# Reading side chains in a minibinder for ModE

The target is the DNA-binding transcriptional regulator ModE from Bacillota.

Target sequence: MDHLRYHLTVRLYRQDKSFGPGPMRLLRGVEEGGSLHQAAEAMGMSYSKAWTLLRKLEKEWGFTLLDRQPGGPKGGGSVLTPEGRDLLERYEAMCAQVEQAAQKAFAQYFQ

Starting binder: GLEYDPKIFSGEDLEEMFETMEANGVDLVAYYNEDASNEEADRHAFRLFVKNVPEAAAELVRRAQ

Here is the predicted structure of the unmutated complex.
């Protein structure tokens, strides 16, 4: 049976894209897995693109998003900085609030 | 010269490559292209590595083979 759906994507901008679903997934992946390489791989994104994207965002935001953690049980890794975690959590909270409003509006006008 | 082969580099090799370029002042962000394919981005990054840090690039390729 055919049914109506909607799709919503939130992107933050300054002069260029400053945050969105890609950076969110990378940072959440690092938080959960401890490695930028593994987070990028899980998304099908090359390490080159993931690394450069995050460095670009760090320059735009004015703080680091990841710290390197040398010498762990599996060698080096990465963790979110306090600033990176704060940004990620605020973006996720904004997305949740916007999605809730969108679901209500969609039900009101299209269901 | 040295050519990129994605099958020989581990995740650790890639981390070393990018850390080495950054330590040597290569501005990788200046070359960021969000529209490039993964392969194009990787080949471009490797070309920058060879161009700017050729001895480290040769050593990394030798160790990875």
């Amino acid at each position: 049976m055919d049914h109506l759906r909607y799709h919503l994507t939130v992107r933050l901008y300054r002069q260029d894209k400053s945050f969105g679903p890609g950076p969110m997934r990378l940072l959440r992946g690092v938080e959960e897995g401890g490695s930028l390489h593994q987070a990028a791989e899980a998304m099908g994104m090359s390490y080159s693109k993931a690394w450069t994207l995050l460095r670009k965002l760090e320059k735009e935001w004015g703080f680091t998003l990841l710290d390197r953690q040398p010498g762990g049980p599996k060698g080096g890794g990465s963790v979110l900085t306090p600033e990176g975690r704060d940004l990620l959590e605020r973006y996720e909270a904004m997305c949740a609030q916007v999605e809730q409003a969108a679901q209500k509006a969609f039900a009101q006008y299209f269901q | 010269g040295l050519e990129y082969d994605p099958k020989i580099f581990s995740g650790e090799d890639l981390e070393e490559m990018f850390e080495t370029m950054e330590a040597n002042g290569v501005d990788l962000v200046a070359y960021y292209n969000e529209d490039a394919s993964n392969e194009e981005a990787d080949r471009h990054a490797f070309r920058l590595f060879v161009k700017n840090v050729p001895e480290a690039a040769a050593e990394l390729v030798r160790r990875a083979q």

However plausible they look, the structures and binding effects here are computed, not measured.

## E15M and D35E

The starting binder is our first incumbent, the design to beat. Its E15 rests against target Y47, while its D35 has no steady partner. Is this design predicted to bind more strongly or more weakly?

Far more weakly. No reliable pose emerges, so neither replacement can be singled out.

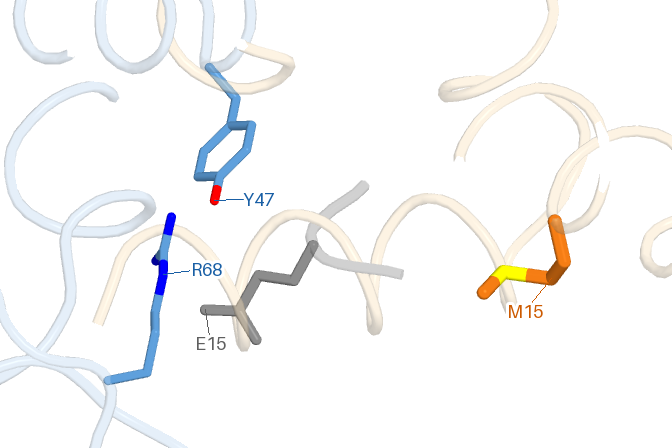
E15M is overlaid on the earlier pose, with the old side chain gray, the new one orange, and target Y47 and R68 blue. Only one of the repeated predictions is pictured each time, with dashes for its possible hydrogen bonds; a bond that most other predictions lack is treated as absent in the text.

## Y32W and N38W

Binder Y32 touches target T52, L53 and K56, and binder N38 hydrogen-bonds to the target backbone at G44 and S46. With two tryptophans, is predicted binding better, worse or the same?

Far worse, with no dependable placement. Tryptophan may be too bulky at either site, or unable to reproduce asparagine's hydrogen bonds.

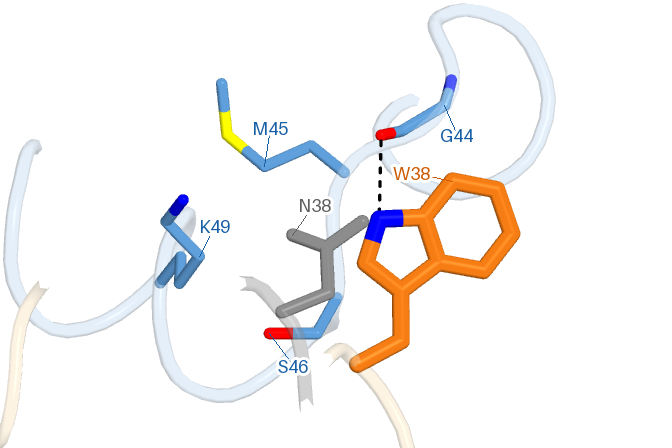
N38W appears with target G44, M45, S46 and K49.

## L14V and E22R

In the binder's first helix, L14 touches target Y47, while E22 lies against target W51 and forms a salt bridge with target R55. Should we expect this design to bind less well?

Yes, far less well, and its pose is uncertain. Shortening the leucine and reversing the charge could each contribute.

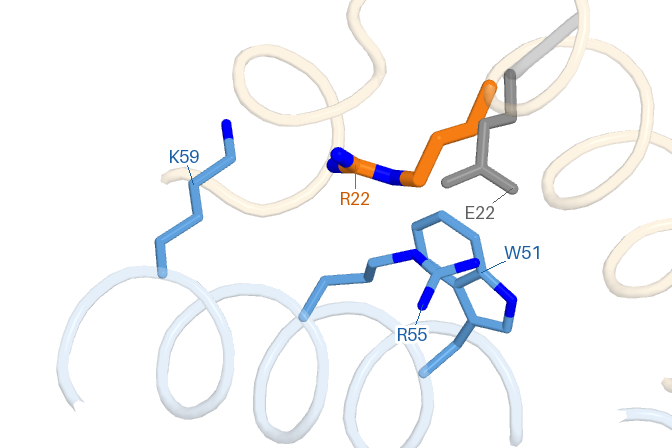
E22R is overlaid on the earlier pose near target W51, R55 and K59.

## F18Y and E34L

Binder F18 nestles against target Y47, S48 and W51, while binder E34 grazes target K49. Before anyone orders this design, does it hurt predicted binding?

Yes, badly. Tyrosine's extra hydroxyl might fit poorly, but there is no trustworthy pose to check.

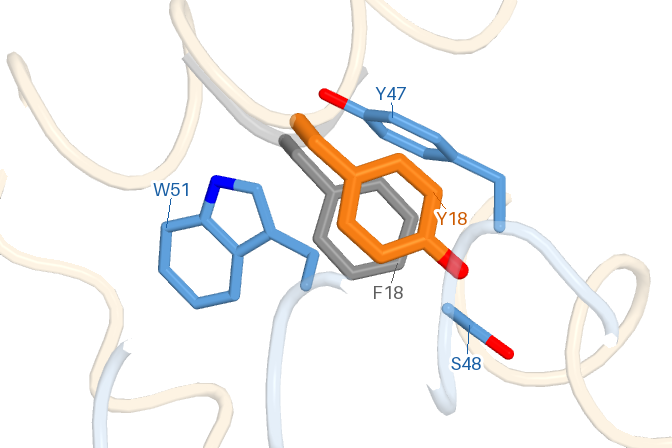
F18Y is shown with target Y47, S48 and W51.

## F18H, E19Y and E22R

Binder F18 and E22 share target W51, and binder E19 only brushes target R68. Weaker or stronger: what is the prediction?

Neither, so the incumbent stays. Binder H18 keeps phenylalanine's neighbors and hydrogen-bonds to target S48. Binder Y19 touches target W51 and hydrogen-bonds to target S78 and the backbone of D67 and R68. Binder R22 forms a salt bridge with target D67 instead of R55. These new partners may offset what is lost.

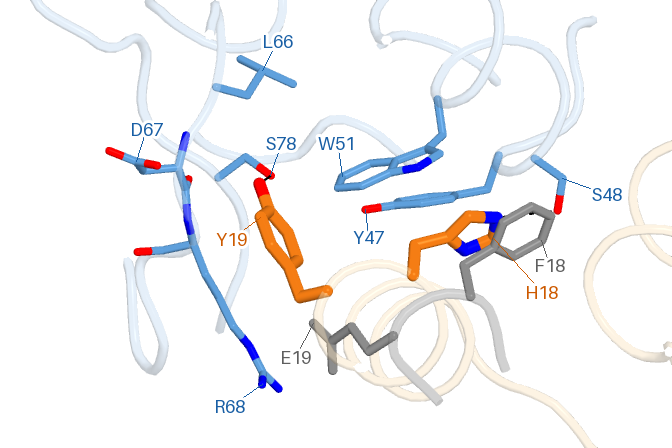
F18H and E19Y appear with target residues including S48, W51, D67 and R68.

## E12K, E19D and V29L

Binder E12 has no steady partner, E19 skims target R68, and the binder's loop residue V29 meets target R55, K56 and K59. Is this design a stronger or weaker binder in the prediction?

Stronger, and all three replacements carry forward. Binder D19 forms a salt bridge with target R68, while binder L29 keeps valine's partners and K12 makes only glancing contact. The bridge is a plausible cause, though it is not tested alone.

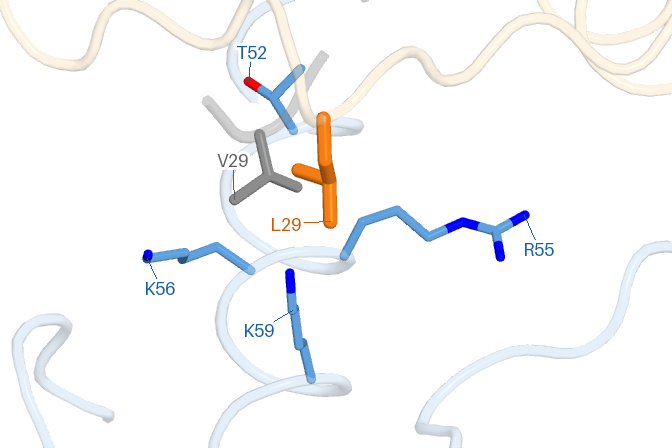
V29L is shown with target T52, R55, K56 and K59.

## E22I and E34D

The incumbent's E22 and E34 form salt bridges with target R55 and K17, respectively. Does computed binding get better, get worse or stay the same?

It gets far worse, and no convincing pose appears. Isoleucine cannot form a salt bridge, and the shorter aspartate may miss its partner.

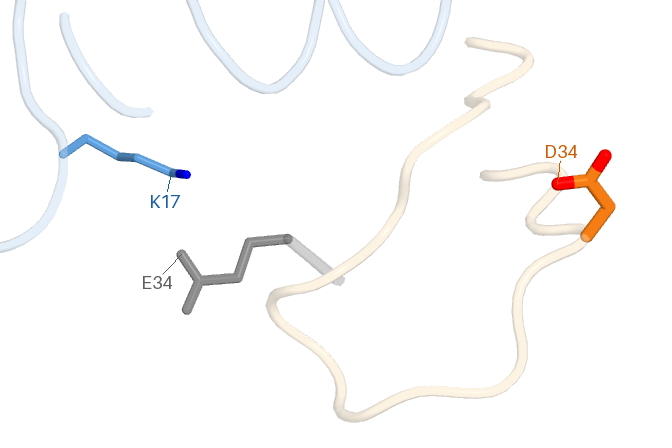
E34D is overlaid on the earlier pose beside target K17.

## Y32A and A45M

Binder Y32 now leans only on target T52, and A45, in the binder's second helix, grazes target S48. Is this design predicted to bind less well?

No, it does better and becomes the incumbent. Both positions keep those contacts. Elsewhere, binder E15 gains a hydrogen bond to target H37, binder D42 one to the target's S48 backbone, and binder E34 a salt bridge with target K56. Removing the large ring may let the surfaces settle together.

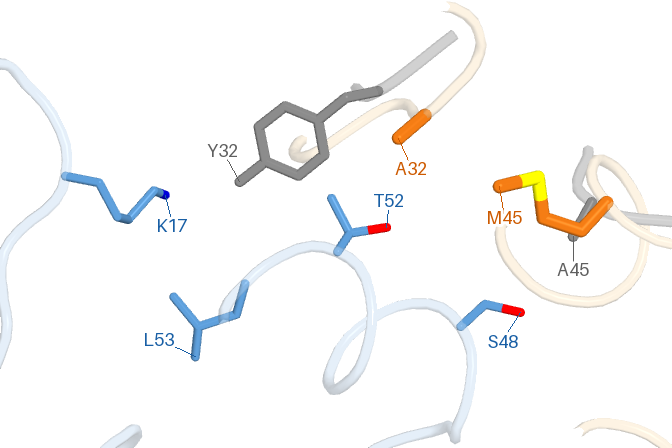
Y32A and A45M appear with target K17, S48, T52 and L53.

## L28P and H44I

Binder L28 sits in the loop against target W51, while binder H44 has no lasting target contact. Before ordering this pair, should we expect binding to suffer?

No, predicted binding improves, and both replacements are kept. Binder P28 still meets target W51, now joined by binder E22. Binder N38 adds a backbone hydrogen bond to target S46, although the bridge to target K56 disappears. Proline may stiffen the loop usefully; the contacts reveal no role for binder I44.

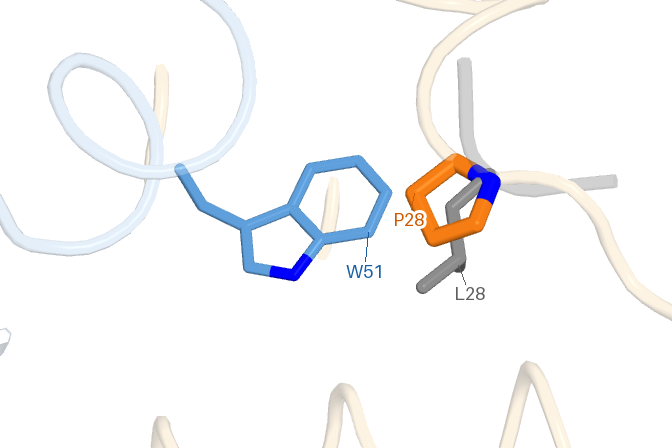
L28P is shown beside target W51.

## L14M and E34P

Binder L14 touches target Y47, and binder E34 pairs with target K17. Weaker or stronger, as modelled?

Neither, and the incumbent remains. Methionine keeps the tyrosine contact, while proline gives up the salt bridge and just brushes target K49. A new bridge from binder D27 to target K59 may compensate.

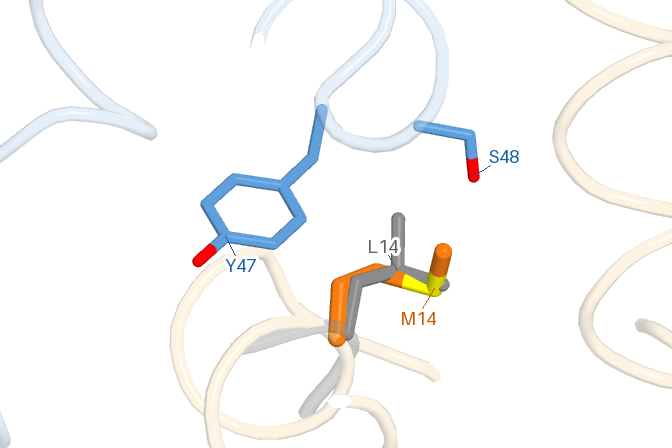
L14M appears with target Y47 and S48.

## K12I, E15L and P28R

Binder K12 and E15 hydrogen-bond to the target backbone at K74 and H37, respectively, and binder P28 touches target W51. Would you expect a stronger or weaker binder?

The prediction is far weaker, and the pose shifts. Binder I12 has no steady partner, L15 moves to target W51 and R68, and binder R28 hydrogen-bonds to target T52. Binder F18 leaves target Y47. Losing both bonds to the backbone may unseat the first helix.

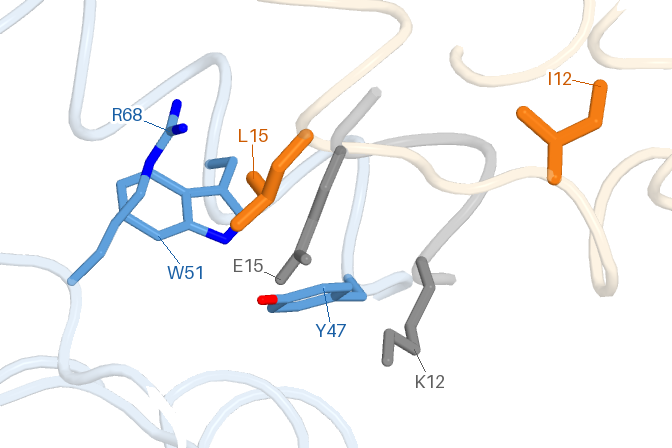
E15L and K12I appear near target Y47, W51 and R68, with the old binder overlaid on the new pose.

## E15V and D19Q

Binder E15 contacts target H37 and Y47, while binder D19 pairs with target R68. Is predicted binding better, worse or unchanged?

Worse. Valine retains only target Y47, and glutamine merely skims target G76. The missing hydrogen bond and salt bridge are likely causes.

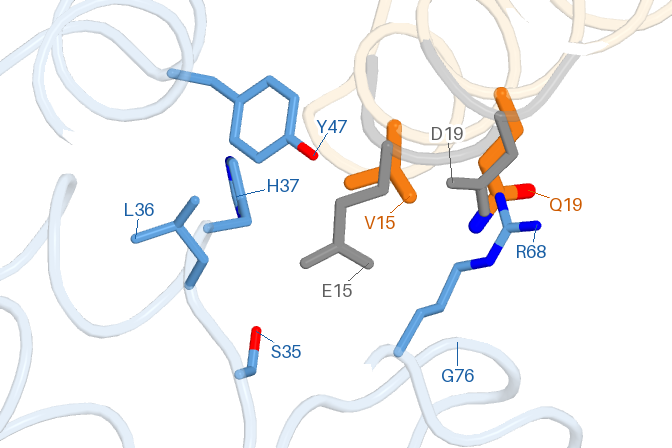
E15V and D19Q are shown with target residues including H37, Y47, R68 and G76.

## L14I and E15D

Binder L14 and E15 both lie against target Y47, with the glutamate also reaching the target's H37 backbone. With these conservative replacements, is the design expected to bind less well?

Yes, far less well, with no settled pose. Charge is preserved, so side-chain reach or branching probably matters.

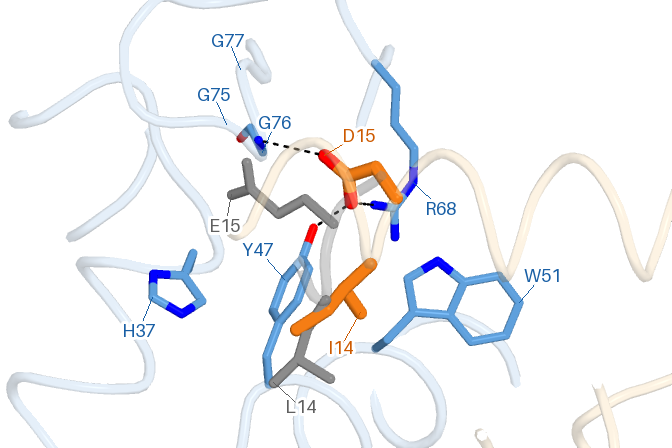
E15D and L14I appear with target residues including H37, Y47 and W51.

## K12Q and E22Y

Binder K12 bonds to the target's K74 backbone, and binder E22 engages target W51 and R55. Before this goes on an order sheet, does it harm computed binding?

Yes, it does. Glutamine keeps the hydrogen bond and also touches target H37, but tyrosine hardly meets either of glutamate's partners. That makes E22Y the likelier cause.

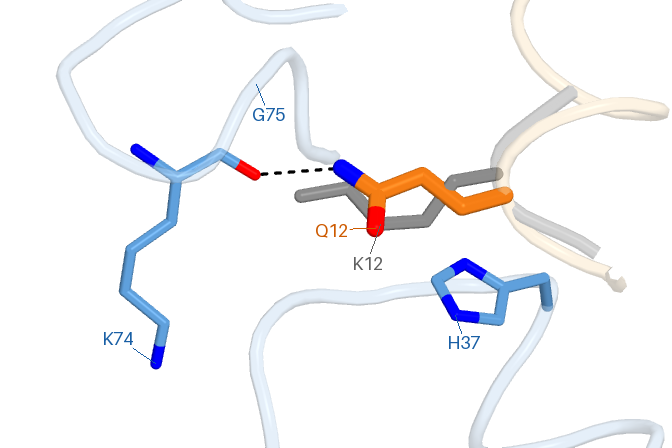
K12Q is shown with target H37, K74 and G75.

## E22M, A32M and M45Q

Binder E22 pairs with target R55, binder A32 touches target T52, and binder M45 grazes target S48 and T52. Weaker or stronger in the prediction?

Weaker. Binder M22 stays on target W51 without the salt bridge, binder M32 spreads across target S48, K49 and T52, and binder Q45 remains marginal. The added packing apparently fails to repay the lost charge pair, or itself crowds the interface.

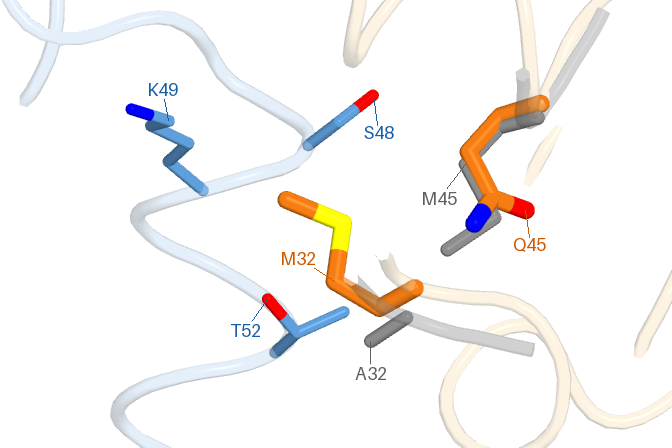
A32M and M45Q appear with target S48, K49 and T52.

## E22R and A41R

Binder E22 meets target W51 and R55, and binder A41 lies against target K49. Do two arginines make a stronger or weaker predicted binder?

Far weaker. Both keep their packing partners, but binder R22 now sits near the like-charged target R55, without the bridge to target D67 seen earlier. Binder A36 and N38 each lose a backbone hydrogen bond, though N38 gains another bond to target S46. Repulsion and crowding may both contribute.

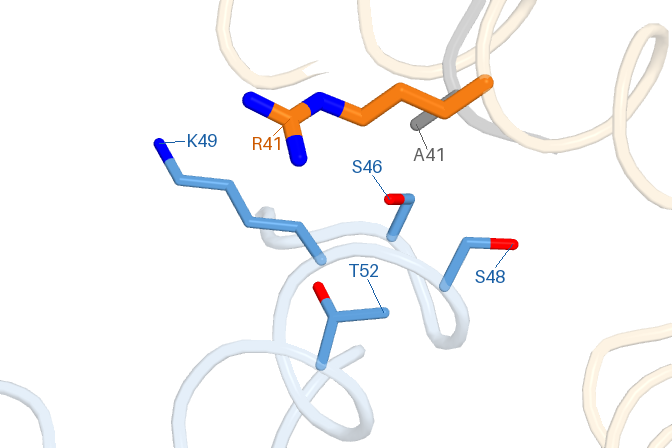
A41R is shown with target S46, S48, K49 and T52.

## E12K, E19D, L28P, V29L, Y32A, H44I and A45M together

The best design overall carries these replacements. It has a confidently modelled interface and is predicted to bind far better than the start.

Final binder: GLEYDPKIFSGKDLEEMFDTMEANGVDPLAYANEDASNEEADRIMFRLFVKNVPEAAAELVRRAQ

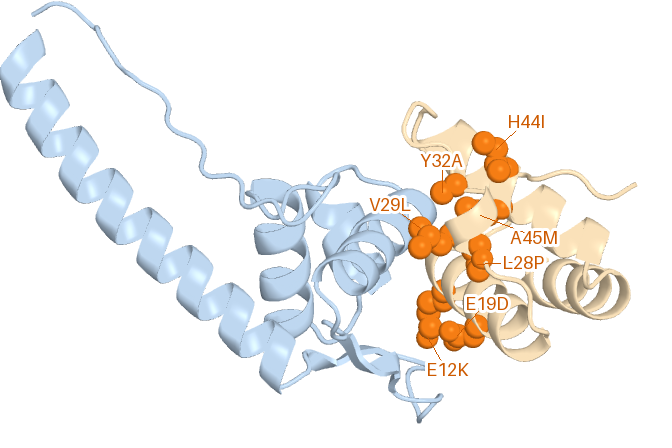
The final complex shows the target in pale blue, the binder in pale orange, and side chains changed from the start as orange spheres.

So what does ModE want? The predictions favor nonpolar packing around target Y47 and W51, supplied by binder L14, F18 and P28. In combination with other replacements, methionine at 14 and histidine at 18 are tolerated.

They also favor acidic side chains on the binder's first helix: E15 for the target's H37 backbone, D19 for target R68, and E22 for target R55. In the binder's loop, they favor L29 along target R55, K56 and K59, and a small A32 against target T52. In its second helix, polar N38 and D42 hydrogen-bond to the target stretch from G44 to S48, and a small A41 fits against target K49.

Because replacements always come in groups, the warnings are tentative. Predicted binding falls in every design that replaces binder E15, puts valine or isoleucine at 14, or adds bulk at 32, 38 or 41. It also falls whenever binder E22 is replaced, except where arginine finds target D67 alongside F18H and E19Y. The predictions therefore favor keeping a salt bridge unless another takes its place.